Q: The target is an archaeal arginine decarboxylase, with this sequence: MAGTIIRPKSVYLCSGFGQGLSKLEALDNALLEAGIGDLSLITVTSILPPKFKVVQEMPANIRGCTVPCIISKAFGVKGDTISAAMVIARTYREDGSEDIGLVAEAHALGPENVAIEMAKEEIRRMAQRRGLRLKIVKIASASGIVEEVYGCAVACAVML

The starting design is a 91-residue minibinder: HNEYTKEEVIKRLNELDAQMDEVYEEVDKNIENGKLTKADKKWIKVFFDLLDLQAETDKLIREGEYDEAYKEIEEMAEELEKAKAERKAAQ

Predicted starting complex, target first:
Amino acid sequence: MAGTIIRPKSVYLCSGFGQGLSKLEALDNALLEAGIGDLSLITVTSILPPKFKVVQEMPANIRGCTVPCIISKAFGVKGDTISAAMVIARTYREDGSEDIGLVAEAHALGPENVAIEMAKEEIRRMAQRRGLRLKIVKIASASGIVEEVYGCAVACAVML
Amino acid sequence: HNEYTKEEVIKRLNELDAQMDEVYEEVDKNIENGKLTKADKKWIKVFFDLLDLQAETDKLIREGEYDEAYKEIEEMAEELEKAKAERKAAQ
């Protein structure tokens, strides 16, 4: 590994909805529902290397490990409908070669489809700004109606 | 109302996408090796048309226009089959 450069090859998408008596508790419960609540997360922005692989499960035996993550979070209070979404895409240059992967996230005070549509619009603009052709390959989302004091919806892209 | 459901539209698009991915692997190897053929370049244009179709289909699904989306997907499927045959004949 060359110093501070991390070169992930894979991405895992997950999502969850959680509630609690505090924002921290709601977030912790949402991350547990997503299956990543026992990890330390380093938040990163929205770029993946070319030809990234989408994996369907996290590695075994990683409790307490630190992993890079792109995360969307929505917080709400009792009575709110909240949602979070994550969209991942491959991109292509005009010669057909695959370029970087893009990740867009969104969250909303509203149903799940609102967050998903916002994330799709965002990722299309990201590709357009770069002059790249876009192929959406995976979506993760969560939503819920908050019945406790606080709620949290998360959608995450974990780099591996 | 629609003859096709949202689920049927998505299923058909996924089938078309899988067929496209299979050919892309061969074309990608030619890109990496600097061996793009004229037929590969023509096929890449069809691949890009399919990417545009994904965006159009997404819009049509959002608007509840499932029959129109399905029609567009079937037209692209015909173009894909034609492009695959032309690429095979040129090899």

A: All the structures and effects discussed here are computational predictions, evaluated at the binding interface rather than measured.

Q: The first variant is Glu3Val. The binder's Glu3 lies in a loop and has no lasting contact with the target. What happens?

A: The mutation is predicted to be harmless, but no help. Valine does not engage the target either, which probably explains the indifference. Elsewhere, the binder's Asp58 stops resting against the target's Lys120. The starting sequence remains the working design.

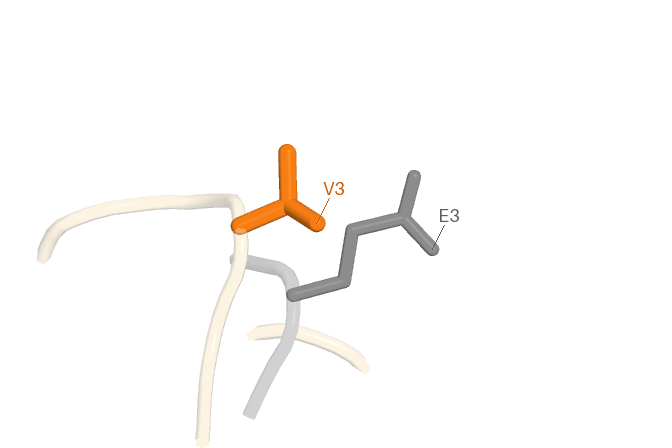
Glu3Val, with no target residue near enough to draw; close-ups show the old side chain in gray, the new one in orange and target residues in blue. Dashes in these pictures mark polar contacts in a single prediction; the text counts only contacts that most of the models share.

Q: Phe48, in the binder's second helix, lies against the target's Glu94 and Arg133, and its backbone hydrogen-bonds to that arginine. What does Phe48Leu do?

A: Predicted affinity increases, and this becomes the working design. Leucine keeps both neighbors, though not the hydrogen bond. The binder's Asp52 now nestles against the target's Arg133 and its Ala55 against Arg124, while its Ile44 and Asp58 ease away from Gly96 and Lys120, respectively. A smaller nonpolar side chain may let the helix seat better.

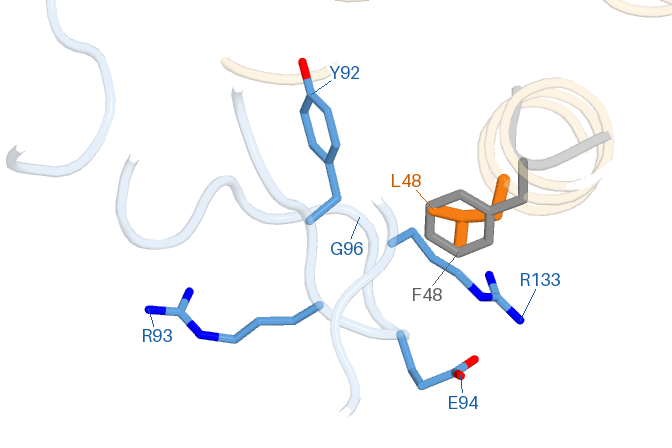
Phe48Leu with the target's Tyr92, Arg93, Glu94, Gly96 and Arg133.

Q: Next door, the binder's Phe47 rests on the target's Tyr92. How does Phe47Val fare?

A: It is strongly disfavored by the calculation, so Phe47 stays. Valine makes no consistent contact with the target, and new packing between the binder's Leu51 and the target's Arg133 does not compensate. The short side chain probably cannot reach the tyrosine ring.

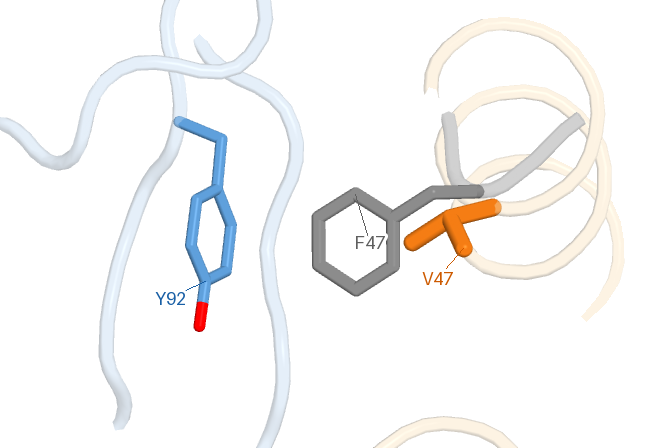
Phe47Val with the target's Tyr92.

Q: In the binder's first helix, Asp21 forms a salt bridge with the target's Lys135. What about Asp21Trp?

A: The predicted effect is strongly negative, and the variant is dropped. Tryptophan lies against the target's Tyr92 and Lys135, and the binder's Ile44 meets the target's Asp95, but the salt bridge is gone. The lysine seems to need a countercharge here more than extra nonpolar surface.

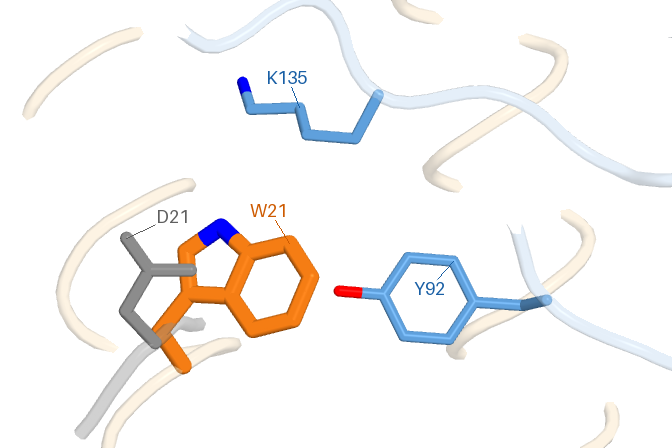
Asp21Trp with the target's Tyr92 and Lys135.

Q: One turn away, the binder's Asp17 pairs with the same lysine. What comes of Asp17Thr?

A: Predicted affinity is essentially unchanged, and the working design keeps Asp17. Threonine only grazes the target's Lys135. This salt bridge looks dispensable, perhaps because the binder's Asp21 still balances the charge.

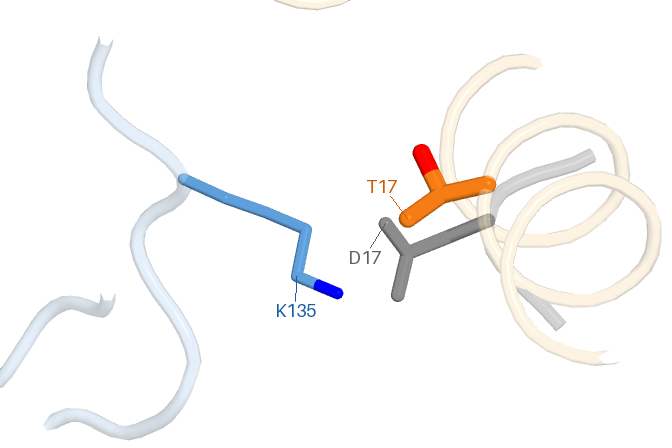
Asp17Thr with the target's Lys135.

Q: Now Ile31Arg comes together with Arg62Asp. The binder's Ile31, in the first helix, contacts the target's loop residues Gly96 and Ser97. Its Arg62, in the second, leans on the target's Glu117 and forms a salt bridge with it. What is the result?

A: The pair outperforms the working design in silico, and both mutations are carried forward. Arg31 stays against the target's Ser97 and binds Asp95 through a salt bridge and a hydrogen bond to its backbone. Asp62 pairs with the target's Lys120, although it sits near the like-charged Glu117. The binder's Lys59 also replaces Ala55 against the target's Arg124. Either new charge pairing could explain the gain, and neither mutation is tested alone.

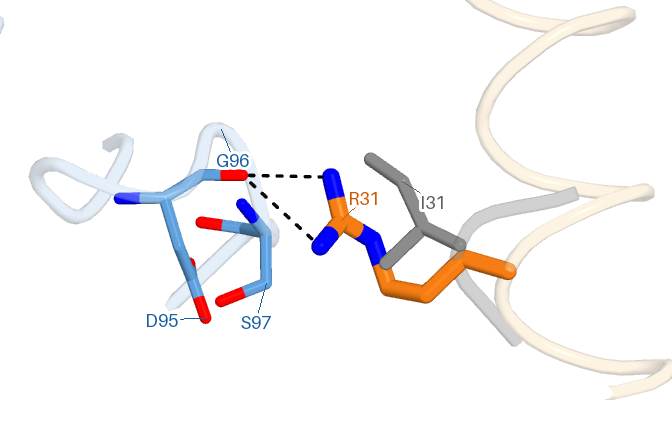
Ile31Arg with the target's Asp95, Gly96 and Ser97.

Q: What about Phe47Met with Asp52Thr? The binder's Phe47 sits on the target's Tyr92, and its Asp52 has both close packing and a salt bridge with the target's Arg133.

A: This combination is predicted to be harmful and is not kept. Methionine still reaches Tyr92, while threonine offers Arg133 only a hydrogen bond. The binder's Ile44 gains contact with the target's Asp95, and its Asp17 loses the bridge to Lys135. The cost could come from giving up the ring, the charge or both.

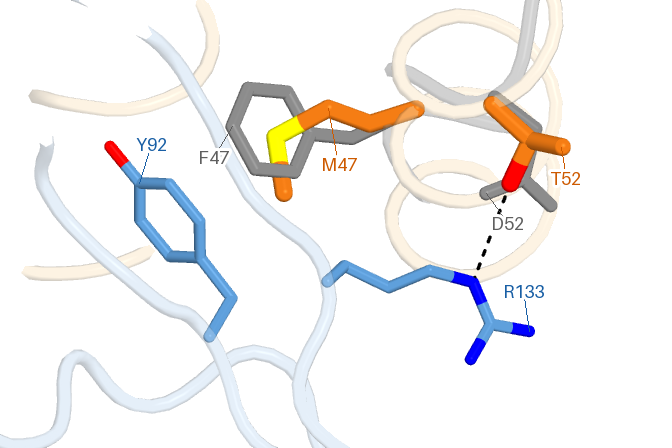
Phe47Met and Asp52Thr with the target's Tyr92 and Arg133.

Q: Another variant combines Leu48Phe and Ala55Pro in the binder's second helix. Leu48 touches the target's Glu94 and Arg133, while Ala55 now has no stable partner. How does it compare?

A: It underperforms in silico, so neither mutation is adopted. Phenylalanine touches the target's Tyr92 as well as Glu94 and Arg133, and proline meets Arg124, which the binder's Lys59 leaves. The binder's Arg31 and Ile44 also reach the target's Gly96, and its Gln54 hydrogen-bonds to the backbone of Ile136. Despite these additions, the variant undoes the earlier favorable swap and puts a likely helix breaker mid-helix. Both may contribute.

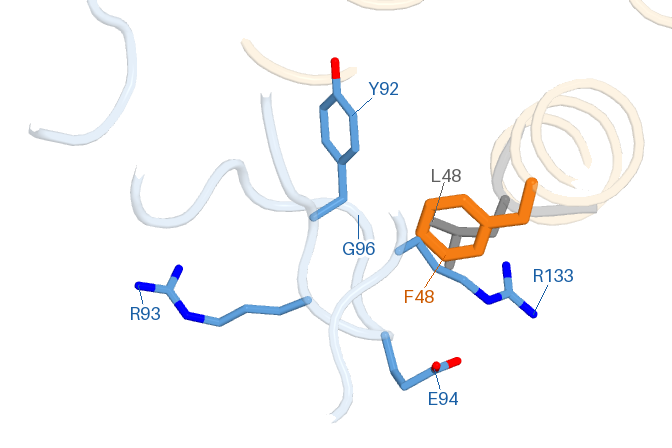
Leu48Phe with the target's Tyr92, Arg93, Glu94, Gly96 and Arg133.

Q: And Leu48His alone, replacing the same leucine beside the target's Glu94 and Arg133?

A: Predicted affinity decreases, and leucine is retained. Histidine keeps those neighbors and adds a hydrogen bond to the backbone of the target's Arg93, while the binder's Arg31 and Ile44 pick up the target's Gly96 and Asp95. The contacts alone do not explain the loss. Possibly a flat ring fits here less well than leucine, and burying a polar group carries a cost.

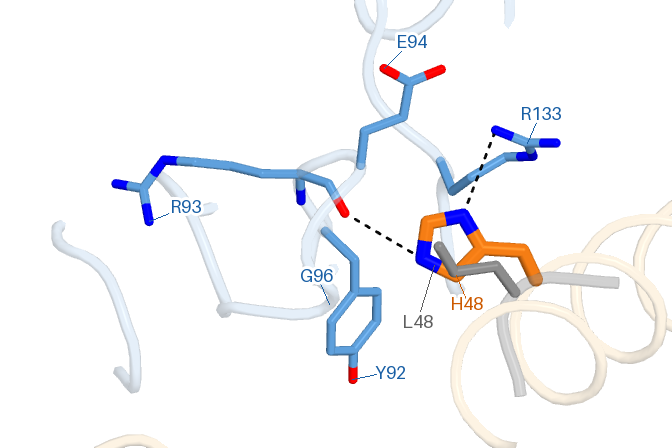
Leu48His with the target's Tyr92, Arg93, Glu94, Gly96 and Arg133.

Q: The binder's Asp17 and Asp21 both form salt bridges with the target's Lys135. What if Asp17Ser and Asp21Phe are made together?

A: The calculation disfavors the variant, and both aspartates stay. Serine hydrogen-bonds to Lys135, as does the binder's Gln54, and phenylalanine lies against the target's Tyr92 and Lys135. The binder's Arg31 and Ile44 again meet the target's loop. Yet neither position now offers the lysine a charge. The earlier single mutations point to losing Asp21 as the likelier cause, though this variant cannot establish that.

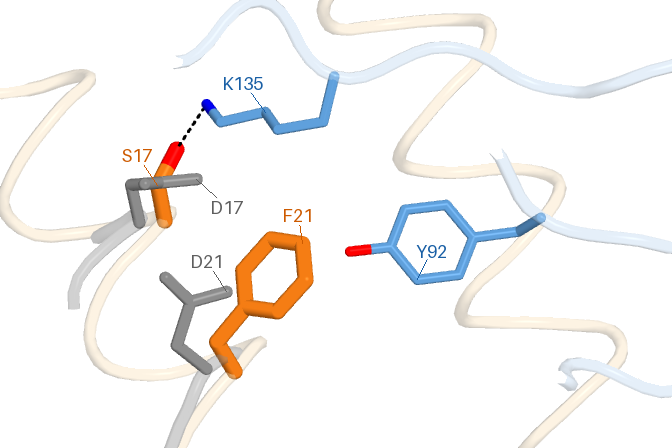
Asp21Phe and Asp17Ser with the target's Tyr92 and Lys135.

Q: Asp58, in the binder's second helix, bridges to Lys120 and Arg124 on a target helix. What is the effect of Asp58Trp?

A: The predicted effect is negative, so Asp58 remains. Tryptophan finds no lasting partner, and the only gain is that the binder's Asp17 settles against the target's Lys135. Removing an acid from this positively charged patch is the probable cause.

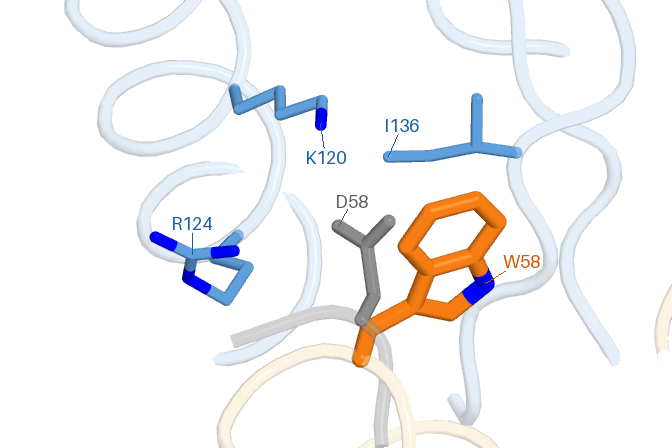
Asp58Trp with the target's Lys120, Arg124 and Ile136.

Q: Ile44, in the same binder helix, only brushes the target's Glu94, Asp95 and Gly96. Does Ile44Val change anything?

A: It performs about equally in silico, and the working design keeps isoleucine. Valine does settle against Asp95 and Gly96, but such a conservative swap at the edge of the interface apparently matters little.

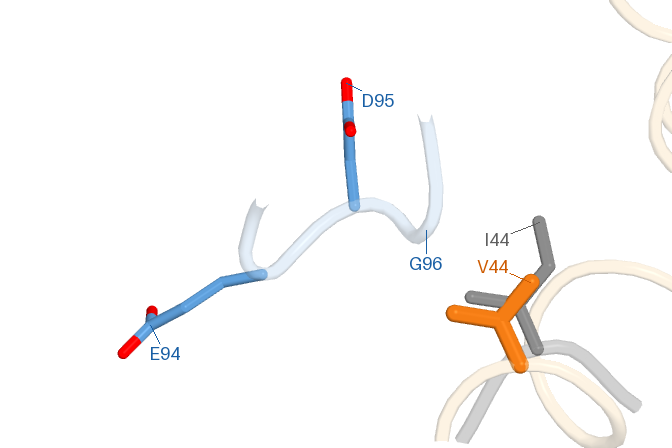
Ile44Val with the target's Glu94, Asp95 and Gly96.

Q: Suppose Leu48His is combined with Asp62Glu. The binder's Leu48 lies against the target's Glu94 and Arg133, and its Asp62 pairs with Lys120, close to Glu117. What then?

A: Predicted affinity decreases sharply, and the variant is discarded. Histidine rests on the target's Arg133 and hydrogen-bonds to it and to the Arg93 backbone, but leaves Glu94. The binder's Arg31 and Ile44 touch the target's loop as they did with histidine alone. Glu62, still near Glu117, bridges to both Lys120 and Arg124, while the binder's Asp58 loses its bridges to them. Since histidine alone costs less, the longer acid seems to add harm here, perhaps by taking over Asp58's partners.

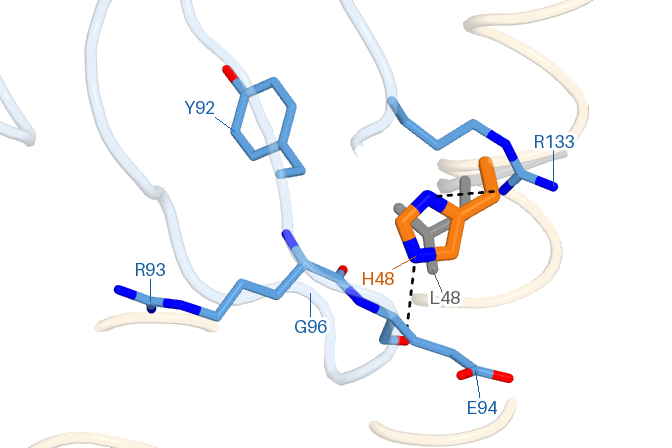
Leu48His with the target's Tyr92, Arg93, Glu94, Gly96 and Arg133.

Q: How about Phe47Ala with Asp58Glu? The binder's Phe47 contacts the target's Tyr92, and its Asp58 pairs with the target's Lys120 and Arg124.

A: Together they are predicted to be very harmful, and neither is kept. Alanine falls short of Tyr92. Glutamate, despite its charge, loses the salt bridges and merely skims the target's Ile136, and the binder's Lys59 comes off Arg124. Given the valine result, shortening residue 47 could account for much of this, so glutamate's share is uncertain.

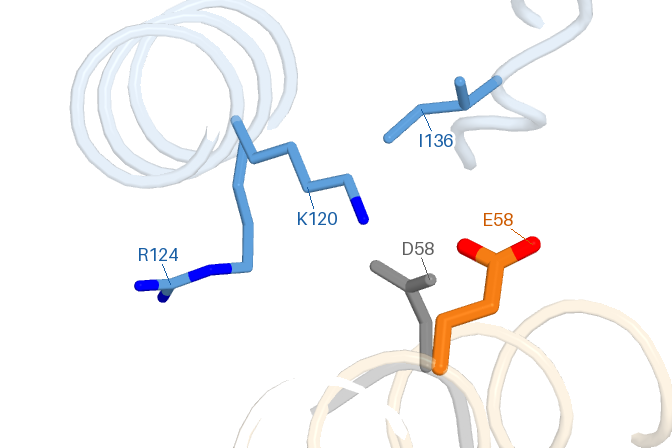
Asp58Glu with the target's Lys120, Arg124 and Ile136.

Q: The binder's Ala55, in the second helix, has no persistent contact in the working design. What does Ala55Asp do?

A: It is predicted to be helpful and joins the working design. Aspartate lies against the target's Arg124 and forms a salt bridge with it, without displacing other contacts. The gain likely comes from putting a countercharge where the arginine is already within reach.

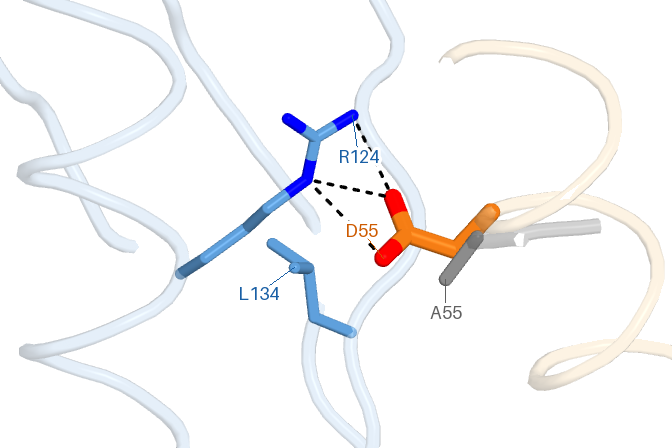
Ala55Asp with the target's Arg124 and Leu134.

Q: With the binder's Asp55 now touching and pairing with the target's Arg124, how does Asp55Trp compare?

A: Tryptophan underperforms aspartate in silico and is not adopted. It spreads across the target's Lys120, Arg124, Leu134 and Ile136, but the salt bridge disappears and the binder's Lys59 moves away from Arg124. Broad contact seems to be worth less here than a matched charge.

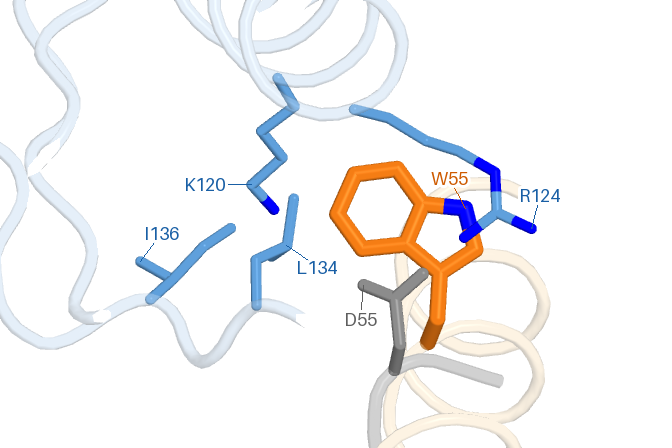
Asp55Trp with the target's Lys120, Arg124, Leu134 and Ile136.

Q: And Asp55Pro, replacing that same partner of the target's Arg124?

A: The mutation is disfavored by the calculation, so Asp55 stays. Proline touches Arg124 but cannot pair with its charge. The binder's Lys59 leaves that arginine, and its Arg31 loses the salt bridge to the target's Asp95. The missing acid is again a likely reason, possibly compounded by strain in the helix.

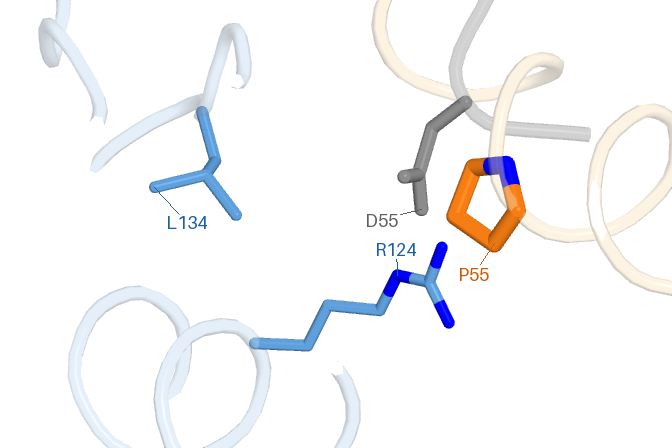
Asp55Pro with the target's Arg124 and Leu134.

Q: Which design is best overall?

A: The one carrying Ile31Arg, Phe48Leu, Ala55Asp and Arg62Asp. It far outperforms the starting design in silico, and its interface is predicted with confidence. Its sequence is: HNEYTKEEVIKRLNELDAQMDEVYEEVDKNRENGKLTKADKKWIKVFLDLLDLQDETDKLIDEGEYDEAYKEIEEMAEELEKAKAERKAAQ

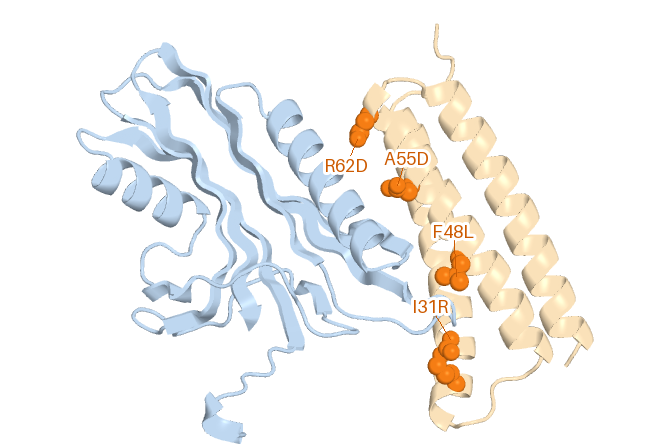
The whole final complex, with the target in pale blue, the binder in pale orange and side chains that differ from the start as orange spheres.

Q: What does this target want from a binder?

A: The predictions favor a nonpolar center surrounded by matched charges. In the center, they prefer a large side chain at binder position 47, phenylalanine among those tried, to reach the target's Tyr92, and leucine at 48 against Glu94 and Arg133. The binder's Tyr24 and Leu51 also contact Tyr92, but are never varied.

Around this, they favor aspartate at binder position 21 for the target's Lys135, and at 55 and 58 for its Lys120 and Arg124 patch. The binder's Arg31, facing the target's Asp95, and Asp62, facing Lys120, are supported only as a pair. Its Asp52 pairs with the target's Arg133 but is never changed alone, and its Asp28 and Glu32 pair with Lys51 but go untested. Binder positions 3, 17 and 44 tolerate the single mutations tried.

The calculations argue against small residues at 47, rings at 48, proline at 55 and aromatics in place of the acids at 21, 55 and 58. Lengthening Asp58 or Asp62 to glutamate also looks risky, though both appear only in combinations. Across this surface, charge and side-chain fit track predicted affinity better than added contact does.